Side-chain preferences of a minibinder against catechol 2,3-dioxygenase

The target is a catechol 2,3-dioxygenase from Enterobacterales, and the sequence used here may represent a single domain of the protein. The binding site is largely helical and mixes aliphatic side chains with acidic ones.

Target sequence: MAVTHGVQHIGLAVSNLEESAAFFTDLLGWQEVKRREDYPAIFVKDEALTLTLWKTQTEEPVQFNRKNNVGLHHLALRVETKDGLYEILEVLKAHQVEIEFEPTLIREGPSMHMMCYEPSGIRIEFYYPG

Starting minibinder, 84 residues: VADLTVAELRREFLRRARADLDALGRPSSKAERKRILIGQRLAMMVETAGASRERRRQFREKMLAVLDAALPELDRANEEVRRQ

The two are predicted to dock like this:
């Protein structure tokens, strides 16, 4: 029996704070729930997850690199329908988001996923479980 | 769509959502109505691609207000279909 009960929030260091927050709020429909002017930081949430986005404290941050840096490899966000996955793809394309790969089956399915990079370069997966 | 007032956005969004609902040609489930709303929100997000970042932020705020009332409107529309 685990002594913890899911994720309270995930803190992400981001180099492009306003742009990264807008990726979630403007494109994905998340809600901005708090803003700190002093760090600065922006907190965004959907129905299940809160992300706390914290601006990097240097003008030359080390870039996100899943192969070289210990830390986050990617963040997977659940999408409830197959159609929703393709609808997200169209929004991302229209807004010039860098897409690593478009919706495809995971093995033989029925799960499908796609992968992109949010404006600070963090790797984001959209996952339809089937 | 990024230039619409909240009232204009509400009218246009509900028009599109209602058209999708009517196209089913049968009563719908709550899940189907929610999917219609999500789909139309995403379709309108595609249409904001040429807008400034500030205009897109304003659009999002207007859309939140529109979405708060949208599901009850579709629920009422579905009740009319069920009575036929």
């Amino acid at each position: 029996m685990a002594v913890t009960h899911g994720v309270q929030h995930i803190g992400l260091a981001v180099s492009n704070l306003e742009e990264s927050a807008a990726f979630f709020t403007d494109l994905l429909g998340w809600q901005e729930v708090k803003r700190r002017e002093d760090y600065p930081a922006i907190f965004v949430k959907d129905e299940a997850l809160t992300l706390t986005l914290w601006k990097t404290q240097t003008e030359e941050p080390v870039q996100f690199n899943r192969k070289n840096n210990v830390g986050l490899h990617h963040l997977a966000l659940r999408v409830e329908t197959k159609d929703g996955l393709y609808e997200i793809l169209e929004v991302l394309k229209a807004h010039q988001v860098e897409i690593e790969f478009e919706p495809t089956l995971i093995r033989e399915g029925p799960s499908m996923h796609m992968m992109c990079y949010e404006p600070s370069g963090i790797r984001i997966e959209f996952y339809y479980p089937g | 769509v990024a230039d619409l007032t909240v009232a204009e956005l509400r009218r246009e969004f509900l028009r599109r959502a209602r058209a999708d609902l009517d196209a089913l040609g049968r009563p719908s489930s709550k899940a189907e109505r929610k999917r219609i709303l999500i789909g139309q929100r995403l379709a309108m997000m595609v249409e904001t691609a040429g807008a400034s970042r500030e205009r897109r932020r304003q659009f999002r705020e207007k859309m939140l207000a529109v979405l708060d009332a949208a599901l009850p409107e579709l629920d009422r529309a579905n009740e009319e279909v069920r009575r036929q």

In the starting complex, helix 2 of the binder lays L42, M45 and V46 around target V91, with further contacts to target D26, L27, E87, E90 and A94. Binder T48 and the backbone of M45 hydrogen-bond to target H95. From helix 3, binder R53 and R57 form salt bridges with target E19 and E18, respectively, while binder R60 rests against target T25 and D26.

All structures and effects on binding described here are computed estimates, and none has been tested by experiment. Each design adds one mutation to the incumbent, the best design up to that point, and is compared with it.

1. A49R is predicted to bind worse than the starting design. Binder A49 lies in the loop after helix 2, where its methyl group meets target A94. With arginine, the binder cannot be placed reliably on the target. A long, charged side chain may not fit so close to the target helix, although there is no dependable structure to confirm this.

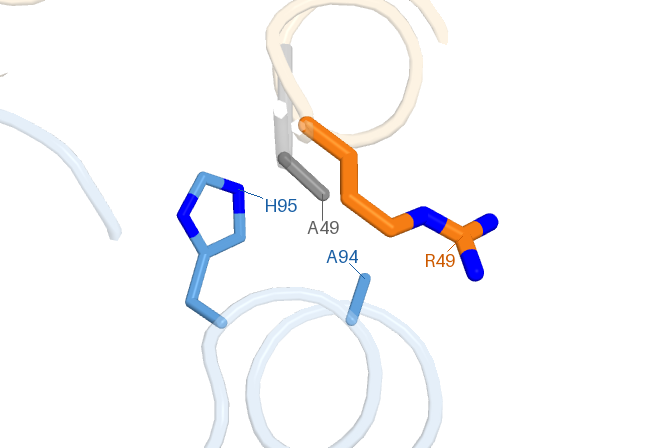
Close-up of A49R near target A94 and H95, with the old side chain in gray, the new one in orange and target residues in blue. Each close-up shows one of several predicted models, with close polar atoms joined by dashes; the text follows the consensus of the predictions, so the two can differ.

2. R60Y comes out behind in the prediction. The arginine on binder helix 3 lies along target T25 and D26 and hydrogen-bonds to the backbone of target W30, whereas the tyrosine variant has no well-defined binding mode. A rigid aromatic ring is plausibly harder to accommodate here than a flexible chain.

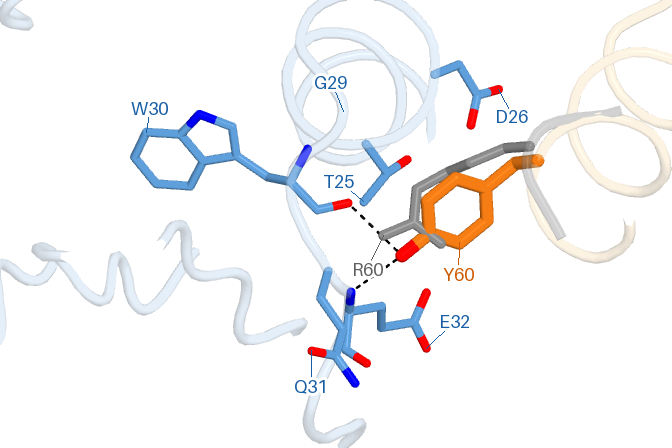
R60Y beside target T25, D26 and the stretch from G29 to E32.

3. A49E gives a predicted loss. Alanine's contact with target A94 gives way to a complex too uncertain to interpret. Since side chains of both charges fare worse at this loop position, the likelier problem is their size or polarity, whatever the sign of the charge.

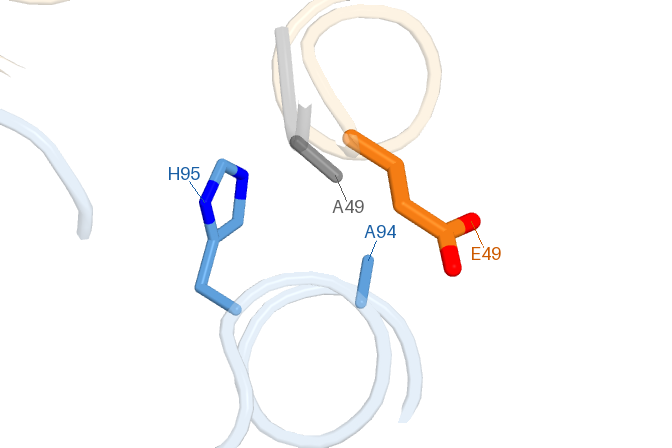
A49E shown with target A94 and H95.

4. R53A leaves predicted binding about the same. Binder R53, on helix 3, contacts target E19 and forms a salt bridge with it, while alanine makes no lasting contact with the target. The ion pair therefore seems to contribute little in this background, perhaps because water competes for both charges. The starting design remains the incumbent.

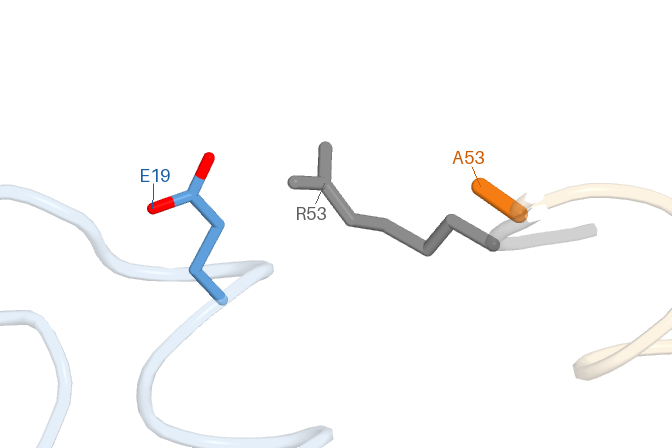
R53A shown with target E19.

5. With M45H, predicted binding is weaker. The methionine on binder helix 2 reaches target D26, L27 and V91, and its backbone bonds to target H95. The histidine variant yields no trustworthy placement. Its polar ring is probably a poor partner for the aliphatic surface of L27 and V91.

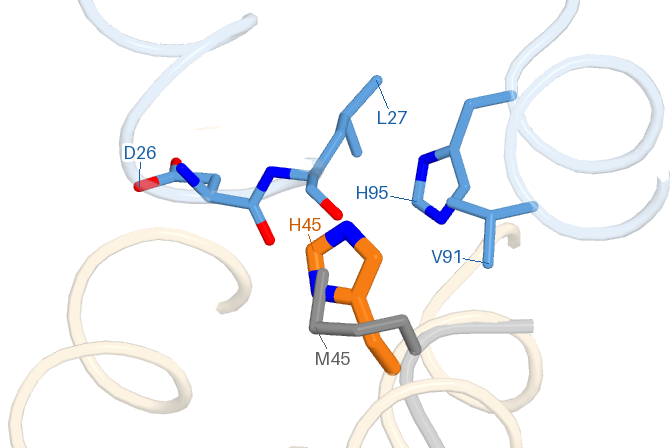
M45H, with the variant laid onto the earlier design's pose, among target D26, L27, V91 and H95.

6. M45T produces a large predicted gain and becomes the incumbent. Threonine gives up the contact with target D26 but keeps those with L27 and V91, along with the backbone hydrogen bond to H95. Binder A49 now touches target H95 as well. One reading is that a compact side chain branched at the β-carbon fits this patch better than methionine or histidine, letting the end of helix 2 settle against the target.

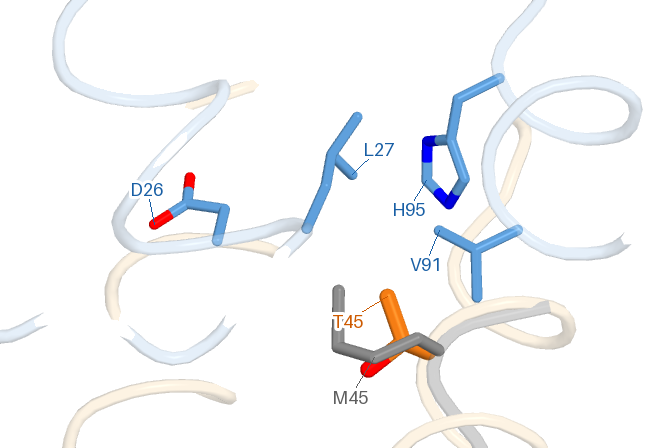
M45T among target D26, L27, V91 and H95.

7. L64N is roughly level with the incumbent in the prediction and is not carried forward. Neither leucine nor asparagine at this helix 3 position makes a persistent contact with the target, which may explain why a marked change in polarity matters so little.

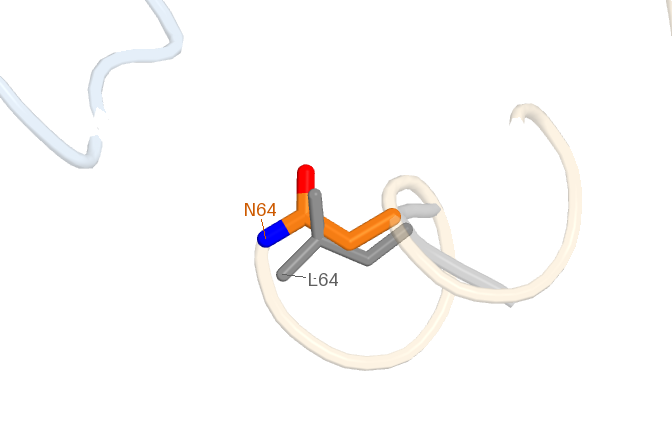
L64N, with no target residue close enough to be drawn.

8. R60V makes no appreciable difference to predicted binding, so the arginine stays. In the incumbent, binder R60 lies against target T25 and D26 and forms a salt bridge with D26. Valine keeps only the packing against D26, and binder A49 loses touch with target H95. Meanwhile, binder R56 pairs with target D26, and binder R35 gains a hydrogen bond to target T81 and a salt bridge with target E87. These changes may offset one another. Valine appears easier to accommodate than tyrosine, though the two are tested in different backgrounds.

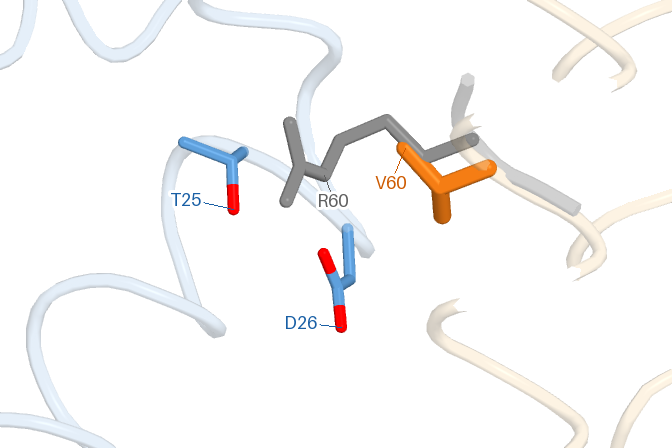
R60V beside target T25 and D26.

9. T45I comes out ahead in the prediction and takes over as the incumbent. Isoleucine preserves threonine's contacts with target L27 and V91 and the backbone bond to target H95. Further along helix 2, binder R35 picks up a hydrogen bond to target T81 and a salt bridge with target E87. Isoleucine retains the β-branch while offering a wholly nonpolar surface, which probably suits its aliphatic neighbors. The R35 contacts may help, but they also appear with R60V without a net benefit.

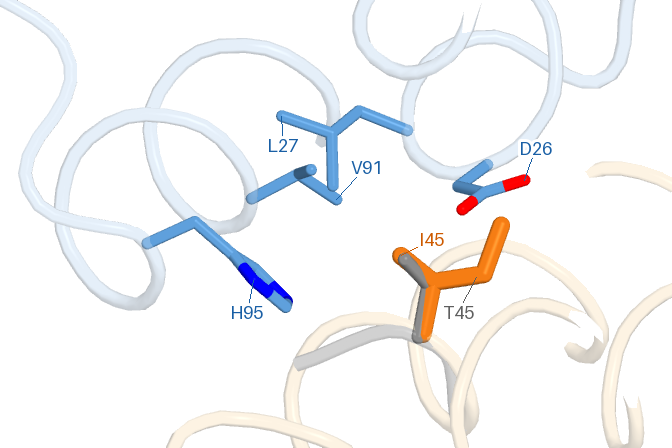
T45I among target D26, L27, V91 and H95.

10. R41Q is predicted to bind far worse. Binder R41, on helix 2, rests against G29 in a target loop, which glutamine only grazes. Glycine leaves the target backbone accessible, and arginine's length may be needed to reach it. Losing a positive charge near an acidic site could also matter, since the small change in contact hardly explains so large an effect.

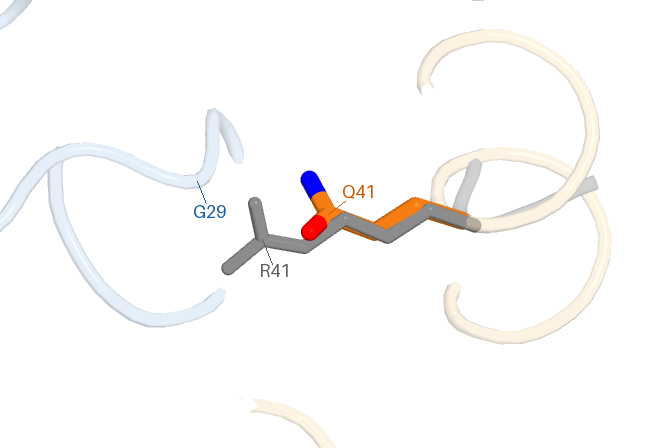
R41Q beside target G29.

11. R56Y brings a large predicted loss. The arginine on binder helix 3 only brushes target D26 and H95, yet the tyrosine variant has no reliable bound arrangement. The contacts do not account for this result, although the bulk of the ring or the loss of charge near D26 might contribute.

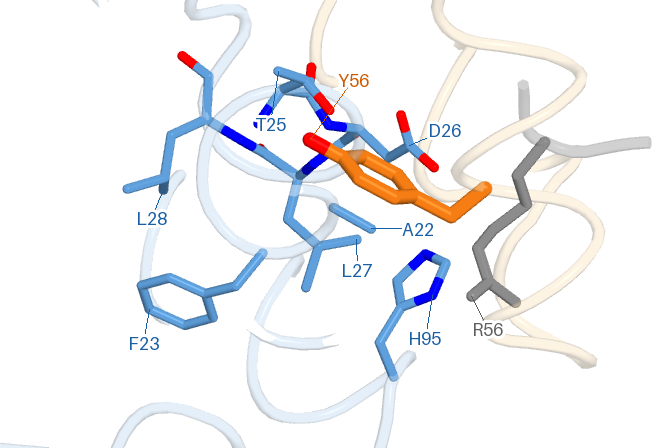
R56Y, with the variant laid onto the earlier design's pose, near target residues including A22, T25, D26, L27 and H95.

12. With V46K, predicted binding is much weaker. Lysine on binder helix 2 meets target E90 and V91, just as valine does, and forms no salt bridge with E90. Elsewhere, binder R53 gains packing against target E19, but binder R35 loses its bonds to target T81 and E87. Placing an unpaired charge beside V91 may be costly, and a nearby acid evidently does not guarantee that a basic residue will help.

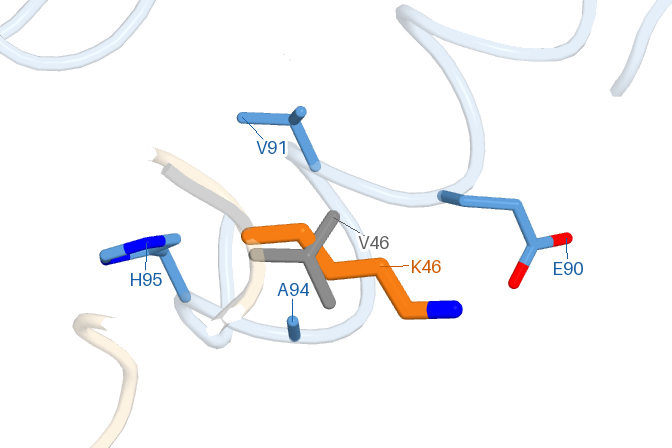
V46K among target E90, V91, A94 and H95.

13. L42W falls far behind in the prediction. Binder L42 sits on helix 2 against target E87 and V91, and with tryptophan the position of the binder becomes uncertain. Both residues are hydrophobic, so the likely difficulty is fitting a broad indole ring into space suited to leucine.

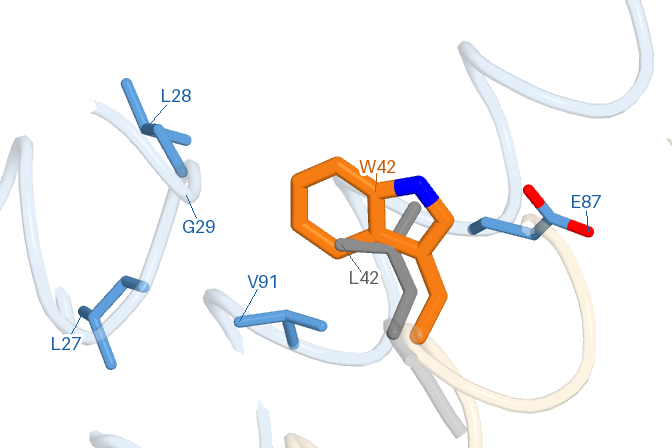
L42W near target L27, L28, G29, E87 and V91.

14. V46W is predicted to bind much worse. Valine's fit against target E90 and V91 is replaced by a complex that cannot be modeled with confidence. Taken with the lysine variant, this suggests that binder position 46 has little tolerance for larger side chains, whether charged or aromatic.

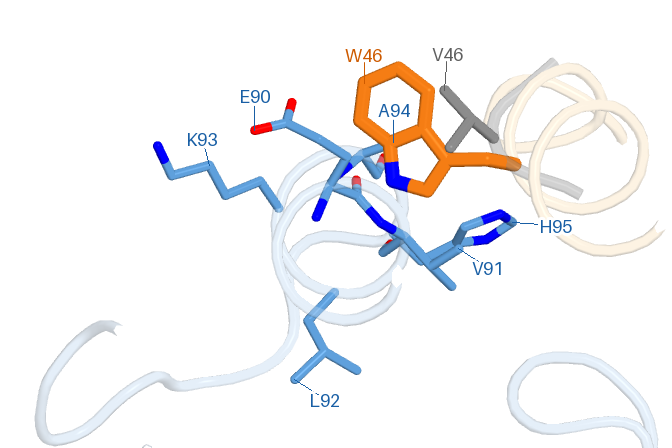
V46W, with the variant laid onto the earlier design's pose, beside the target segment from E90 to H95.

15. R53S results in a predicted loss. Binder R53 forms a salt bridge with target E19, whereas serine makes only glancing contact with target D26. Binder R60 gains packing against D26, apparently without compensating. Because alanine is tolerated at position 53 in the starting design, the missing salt bridge is an incomplete explanation. It may matter more in the I45 background, or serine may support helix 3 less well than alanine does.

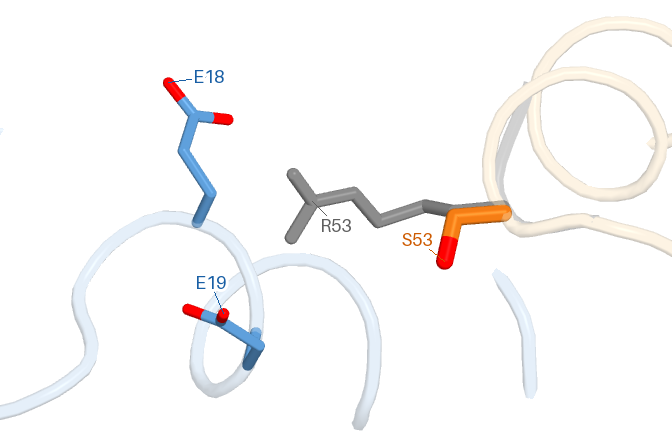
R53S shown with target E18 and E19.

16. G39R is predicted to bind better and becomes the incumbent. Glycine on binder helix 2 scarcely reaches target E87, while arginine lies against it. Binder L42 gives up its own contact with E87 but stays on target V91. No salt bridge is assigned to R39, so the benefit may come from added packing, general attraction to an acidic surface, or a steadier helix once glycine is replaced.

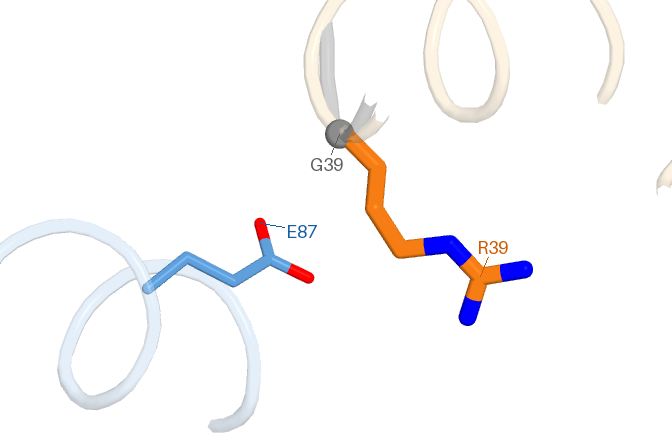
G39R beside target E87.

The best design overall carries G39R and M45I, the latter reached by way of threonine. It is predicted to bind far better than the starting design, and its interface is modeled with confidence.

Final sequence: VADLTVAELRREFLRRARADLDALGRPSSKAERKRILIRQRLAMIVETAGASRERRRQFREKMLAVLDAALPELDRANEEVRRQ

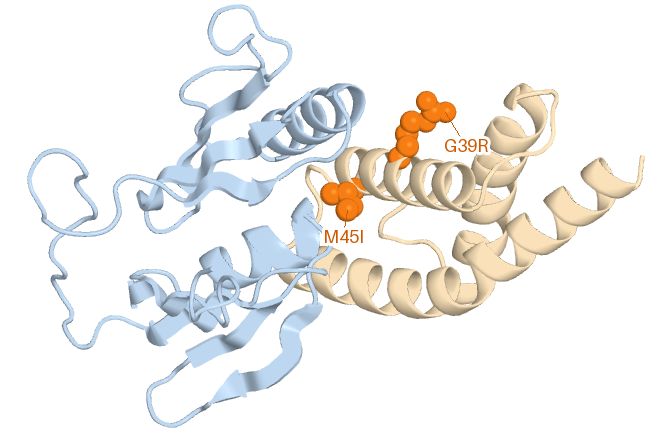
The whole final complex, with the target in pale blue, the binder in pale orange and the changed side chains, R39 and I45, as orange spheres.

The predictions favor a binder whose helix 2 presents modestly sized aliphatic side chains to the patch around target V91. Leucine suits binder position 42, valine suits 46, and a β-branched residue suits 45, with isoleucine ahead of threonine. In the following loop, alanine at 49 fits against target A94 and H95. Binder T48 and the backbone at 45 hydrogen-bond to H95, although no mutation tests T48.

Around this core, the predictions favor arginine at binder position 39 against target E87, at 41 against target G29, and at 56 despite its sparse contacts. Binder R35 links target T81 and E87, but its contribution is not isolated. Binder R53 is worth keeping opposite target E19, with mixed evidence for its importance, while position 60 accepts valine and position 64 accepts asparagine. The substitutions to avoid are aromatic rings at binder positions 42, 45, 46, 56 and 60, charged residues at 46 and 49, glutamine at 41 and serine at 53.